# Stepwise mutation of a minibinder against an LprI N-terminal domain-containing protein

The starting design was an 88-residue minibinder that laid one strand, one helix and nearby loops against a largely helical surface of its target, a lysozyme inhibitor LprI N-terminal domain-containing protein from Alphaproteobacteria.

Target sequence: MALAQPQQVLRDGGESAAMHNAAYDRGLAESYTSPETIGEMLQCSALWQRWSDILGSSQDSAFVANLREELSAARAGIRHRYWQRQARRDMLEDSDLSYFDKMHARAESWADSQAAGYATGADSKN

Starting design: MEETFEVEVDGRKVTVVLVGKETPDPEDPNANILTVTITLTFGGKTYTAKMKRMIFKPRNEELIKQIFKSAKILAKYLAKVFLKSLDN

Predicted structure:
Amino acid sequence: MALAQPQQVLRDGGESAAMHNAAYDRGLAESYTSPETIGEMLQCSALWQRWSDILGSSQDSAFVANLREELSAARAGIRHRYWQRQARRDMLEDSDLSYFDKMHARAESWADSQAAGYATGADSKN
Amino acid sequence: MEETFEVEVDGRKVTVVLVGKETPDPEDPNANILTVTITLTFGGKTYTAKMKRMIFKPRNEELIKQIFKSAKILAKYLAKVFLKSLDN
């Protein structure tokens, strides 16, 4: 069998990447709802930014190298900027920059709580 | 802007230095990029990471404060990863 090589040479990072890739594929197979409000757009942006932060800070090259391109740090950066710009464009039509900054700060805080949950899970599963 | 603090992970204290710098966003004239450089030190070993945030003009101090809070949270996560890398 061509697959007889021991899998023990795979790093924990490779297994973690496979788990994230599978979760991404599962999300594609299910209905995925696009953000519609400025608040949702800023939350989406903030979450992609946290993912980019984790990947850009990772010392685990096997983890980073085995992720799908759609989950790469570069793609996360593109998605972060896209949603932040969309939210800004929609807000400029309403001319309420104070509200935009408030929603931006709330989205950052919300995303931090999500990232903290990820860090806790990483100690046990991820 | 610069801040120094410690993060304790399983009895080990990691020194964290945050340094923030704003530069113009080369892709958007209405924005700046706040780059927070996070430096972790333990046992003579050092690890550096950068956290970047696009900030639209005009500058909002409350948002900057929130971003530094976010940098502290990332630093706590990075401290765990940093120590694990030293244990391997």

On the binder's fourth strand, Arg53 formed salt bridges with target Asp53 and Glu108, while Phe56 rested among target Gln84, Arg85, Arg88 and Phe100. The binder's helix ran past target Ala105 and Asp112, and an acidic loop faced target Arg81 and Arg85.

All structures and outcomes were computed, and none was measured in a laboratory. Each step mutated the binder and was compared with the reference, the best design up to that point.

## 1. Tyr47Phe

Tyr47Phe was predicted to be harmless. Removing the hydroxyl cost a hydrogen bond to the backbone of target Ser57, but the ring still lay against target Gln59, suggesting that the bond contributed little. The reference kept Tyr47.

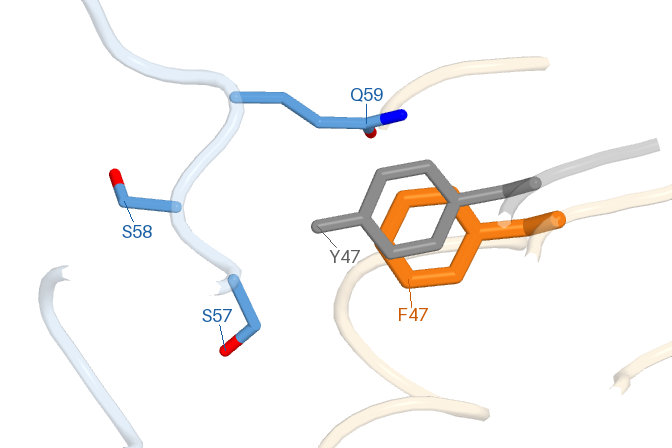
Tyr47Phe beside target Ser57 and Gln59, with the old side chain in gray, the new one in orange and target residues in blue. Only one of the repeated predictions is pictured each time, with dashes for its possible hydrogen bonds; a bond that most other predictions lack is treated as absent in the text.

## 2. Met54Asp

Met54Asp was expected to enhance affinity greatly. Methionine had lain against target Arg81 and Gln84, whereas aspartate only grazed target His80 and Gln84. Elsewhere, binder Arg53, Phe56 and Pro58 gained contacts with target Gln49, His104 and Leu97, respectively, and the acidic loop lost hold of target Arg81. A short polar side chain may suit this polar, basic patch, although its sparse contacts did not explain so large a gain. This design became the reference.

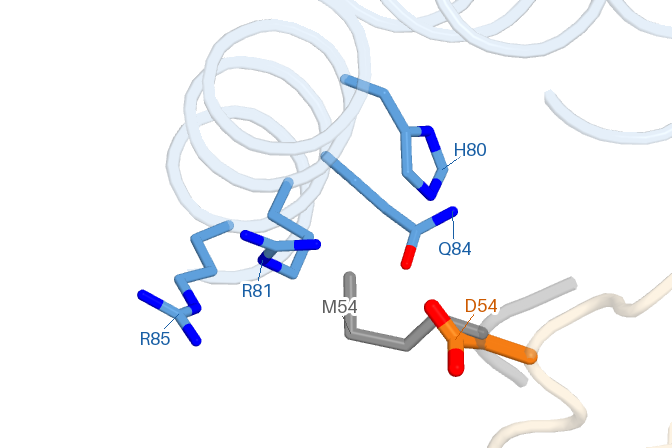
Met54Asp with target His80, Arg81, Gln84 and Arg85.

## 3. Asn60Asp

Predicted affinity was lower with Asn60Asp. The loop asparagine had touched target Asp101 and hydrogen-bonded to its backbone; aspartate held no lasting contact, and binder Glu62 and Leu63 also lost packing. Exchanging a hydrogen-bond donor for a negative charge beside an acidic residue probably disfavored this approach. Asn60 was retained.

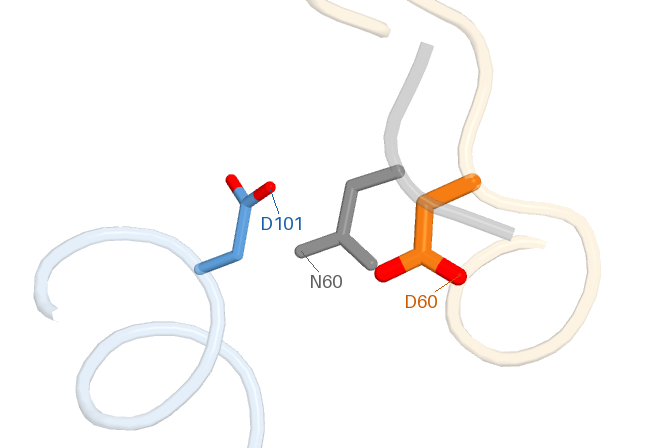
Asn60Asp with target Asp101.

## 4. Ala49Tyr + Tyr77Gln

The modelled interaction got stronger with Ala49Tyr + Tyr77Gln. On the strand, tyrosine reached target Asp53, Ile54 and Ser57, where alanine had made no stable contact. On the helix, position 77 traded target Tyr118 and Ala119 for Ala116 and Thr120. The binder also shifted, restoring the acidic loop's salt bridges to target Arg81. This step alone could not apportion the gain, and both mutations entered the reference.

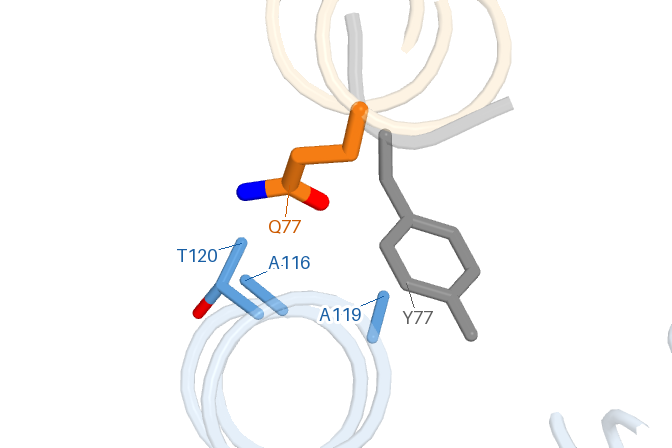
Tyr77Gln with target Ala116, Ala119 and Thr120, the old binder superimposed on the new pose.

## 5. Tyr49Ala + Asp54Met

The double reversion Tyr49Ala + Asp54Met was predicted to impair binding severely. Alanine kept only a glancing contact with target Ser57. Methionine lay against target Arg81 and Gln84 but lacked the hydrogen bonds that aspartate now made to target Gln49, His80 and Gln84. Losing packing and polar contacts together plausibly explained the drop, and neither reversion was kept.

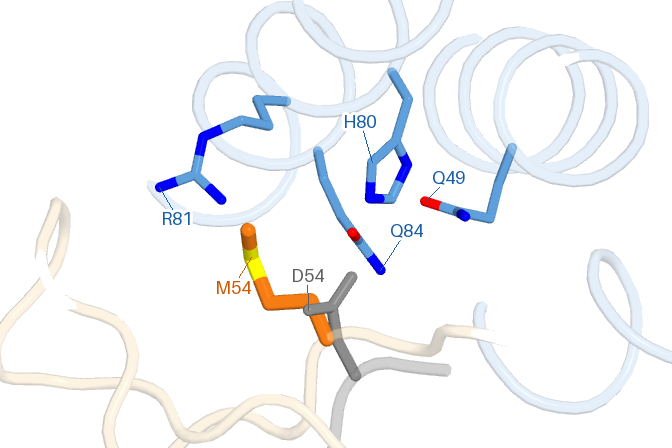
Asp54Met with target Gln49, His80, Arg81 and Gln84.

## 6. Tyr47Gln

Tyr47Gln left predicted affinity essentially unchanged. Glutamine lost the hydrogen bond to target Ser57 and only brushed target Gln59. Together with step 1, this implied that neither the hydroxyl nor the ring mattered much here. The reference stayed as it was.

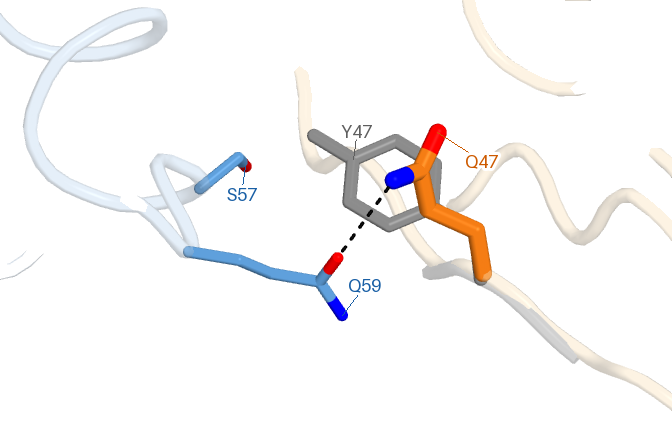
Tyr47Gln with target Ser57 and Gln59.

## 7. Lys52His

Lys52His was predicted to improve binding. The strand backbone at this position already hydrogen-bonded to target Gln49 and Asp53. Histidine preserved both bonds and added one from its side chain to target Asp53, perhaps because its compact ring held a donor in place better than flexible lysine did. The mutation was carried forward.

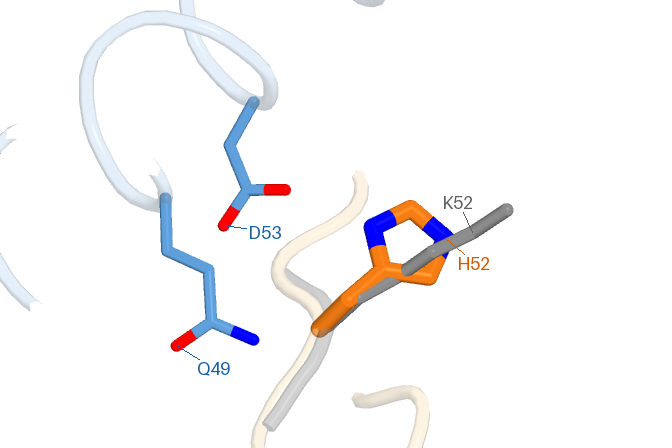
Lys52His with target Gln49 and Asp53.

## 8. Phe56Glu

Phe56Glu was expected to reduce affinity. The phenyl ring had nestled among target Gln84, Arg88, Phe100 and His104. Glutamate instead formed a hydrogen bond with target Gln84 and a salt bridge with target Arg88, while binder Glu27 lost its bridge to target Arg85. The new polar contacts apparently could not replace broad aromatic packing, and Phe56 stayed.

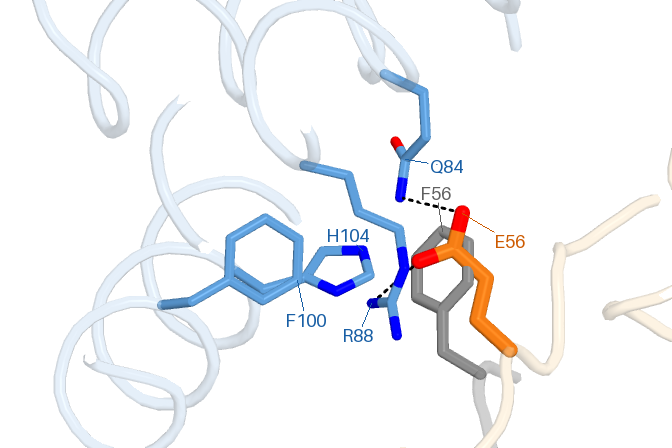
Phe56Glu with target Gln84, Arg88, Phe100 and His104.

## 9. Val81Lys

With Val81Lys, the modelled interaction was about as strong as before. This helix position kept its contact with target Thr120 and exchanged target Asp123 for Gly121. Lysine formed no salt bridge, so its charge seemed merely tolerated. It was not adopted.

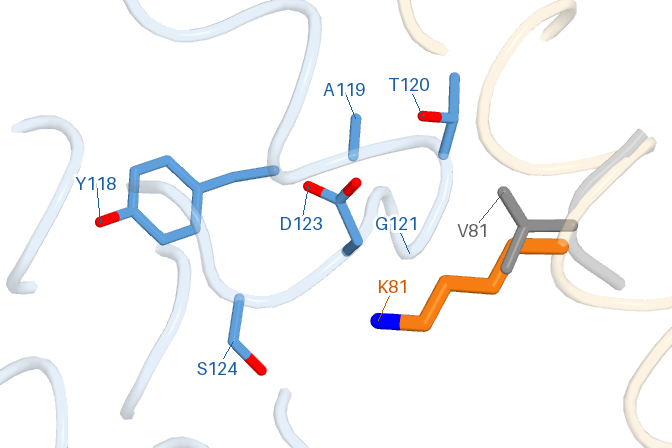
Val81Lys with the target segment from Tyr118 to Ser124.

## 10. Asn30Ser

Asn30Ser was predicted to be neutral. The loop asparagine had scarcely reached target Arg88, whereas serine hydrogen-bonded to it. Such a bond may gain little when it replaces bonds to water. The reference kept Asn30.

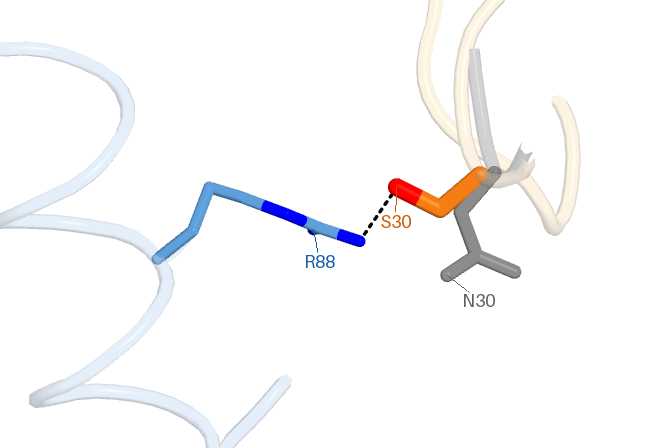
Asn30Ser with target Arg88.

## 11. Lys50Leu + Arg53Leu

Lys50Leu + Arg53Leu was predicted to be harmful. Position 50 kept its backbone hydrogen bond to target Ser57. Binder Arg53, despite lying near the like charge of target Arg50, had formed salt bridges with target Asp53, Glu108 and Asp112; leucine merely touched Glu108. Binder His52 also lost its backbone bond to target Gln49. The missing salt bridges were the likeliest cause, although neither mutation was tested alone. Both were discarded.

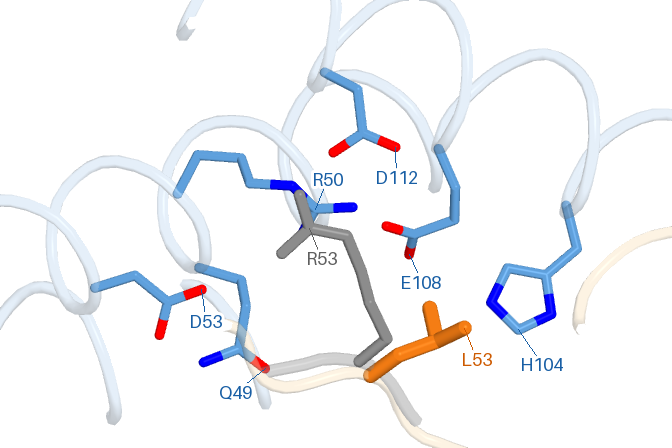
Arg53Leu with target residues including Arg50, Asp53, Glu108 and Asp112.

## 12. Tyr49Ala

Tyr49Ala on its own lowered predicted affinity. Packing against target Asp53, Ile54 and Ser57 shrank to a faint contact with Ser57. Because binder Gln77 remained, this step isolated a benefit of the tyrosine, which was retained. The loss was smaller than in step 5, consistent with an additional cost of Asp54Met there.

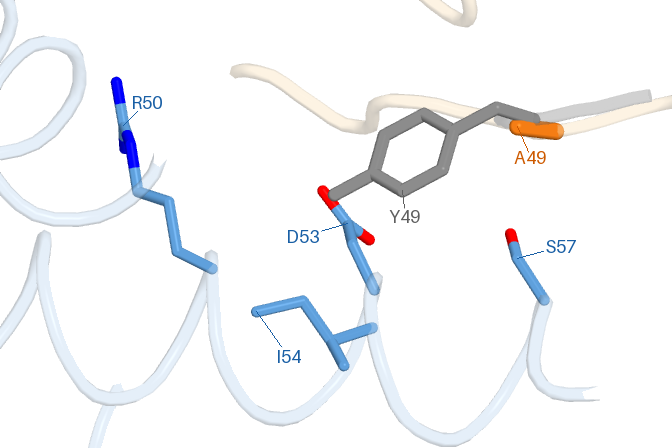
Tyr49Ala with target Arg50, Asp53, Ile54 and Ser57.

## 13. Glu27Asp + Met51Ile

No clear change in affinity was expected from Glu27Asp + Met51Ile. The shorter loop acid kept a salt bridge to target Arg81 but lost the one to Arg85, and either residue at position 51 only skimmed target Asp53. Binder Asp25 also lost its bridge to target Arg81, suggesting that the loop did not need every ion pair. Neither mutation was carried forward.

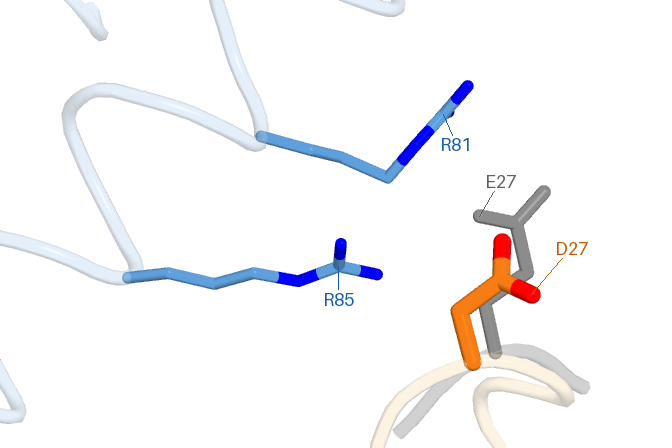
Glu27Asp with target Arg81 and Arg85.

## 14. His52Gly + Ser70Asn

The modelled interaction got weaker with His52Gly + Ser70Asn. Glycine preserved the backbone bonds to target Gln49 and Asp53 but lost the side-chain bond to Asp53. On the helix, asparagine engaged target Asp112 much as serine had. The lost bond and a more flexible strand could explain the result, though a cost from Ser70Asn could not be excluded. The pair was set aside.

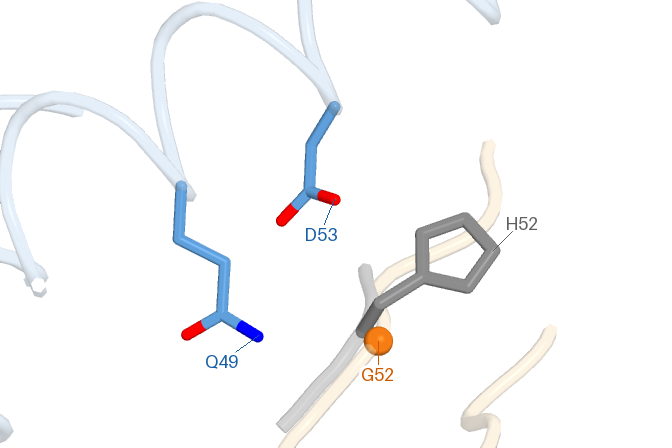
His52Gly with target Gln49 and Asp53.

## 15. Lys50Pro

Lys50Pro was predicted to impair binding. The backbone hydrogen bond to target Ser57 disappeared, leaving marginal contacts with target Asp53 and Ser57. Proline lacks an amide hydrogen and fits poorly in strands, which probably explains why it broke a bond that leucine had preserved. Lys50 remained.

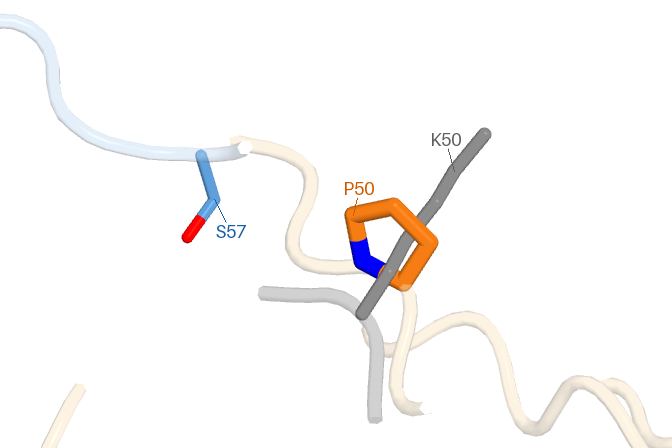
Lys50Pro with target Ser57.

## 16. Asp54Thr + Val81Gln

Predicted affinity held steady with Asp54Thr + Val81Gln. Threonine kept a hydrogen bond to target Gln84 but lost the one to His80, while glutamine left target Thr120 and Asp123 to bond with the backbone of Ala119. Binder Lys57 gained a backbone bond to target Arg88. Unless these changes offset one another, position 54 seemed to need a small polar residue more than a negative charge. The reference was unchanged.

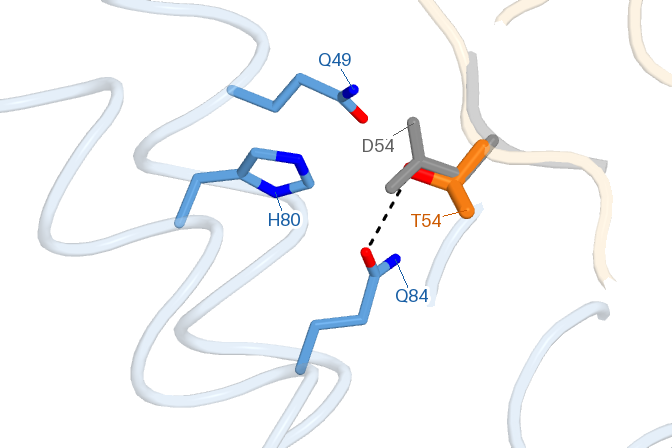
Asp54Thr with target Gln49, His80 and Gln84.

## Final design and target preferences

The best design was the reference established in step 7, carrying Ala49Tyr + Lys52His + Met54Asp + Tyr77Gln. Its predicted affinity was far higher than that of the starting design, and its interface was modelled with confidence.

Final design: MEETFEVEVDGRKVTVVLVGKETPDPEDPNANILTVTITLTFGGKTYTYKMHRDIFKPRNEELIKQIFKSAKILAKQLAKVFLKSLDN

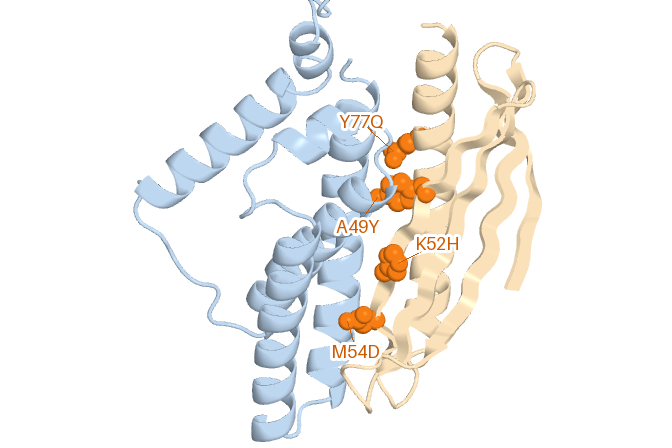
The final complex, with the target in pale blue, the binder in pale orange and side chains that differ from the start as orange spheres.

The predictions favored an interface carried mainly by the binder's fourth strand. They preferred aromatic side chains at position 49, against target Asp53, Ile54 and Ser57, and at position 56, among target Gln84, Arg88, Phe100 and His104. Between these, they favored histidine at 52 to bond with target Asp53, a short polar residue at 54 beside target Gln84, and probably arginine at 53 to meet the target's cluster of acids.

Binder positions 30, 47 and 81 tolerated the substitutions tried, as did 27 and 51 together, while the separate value of Gln77 remained unknown. The predictions argued against alanine at 49, proline at 50, methionine at 54, an acid at 56 or 60 and, less certainly, glycine at 52.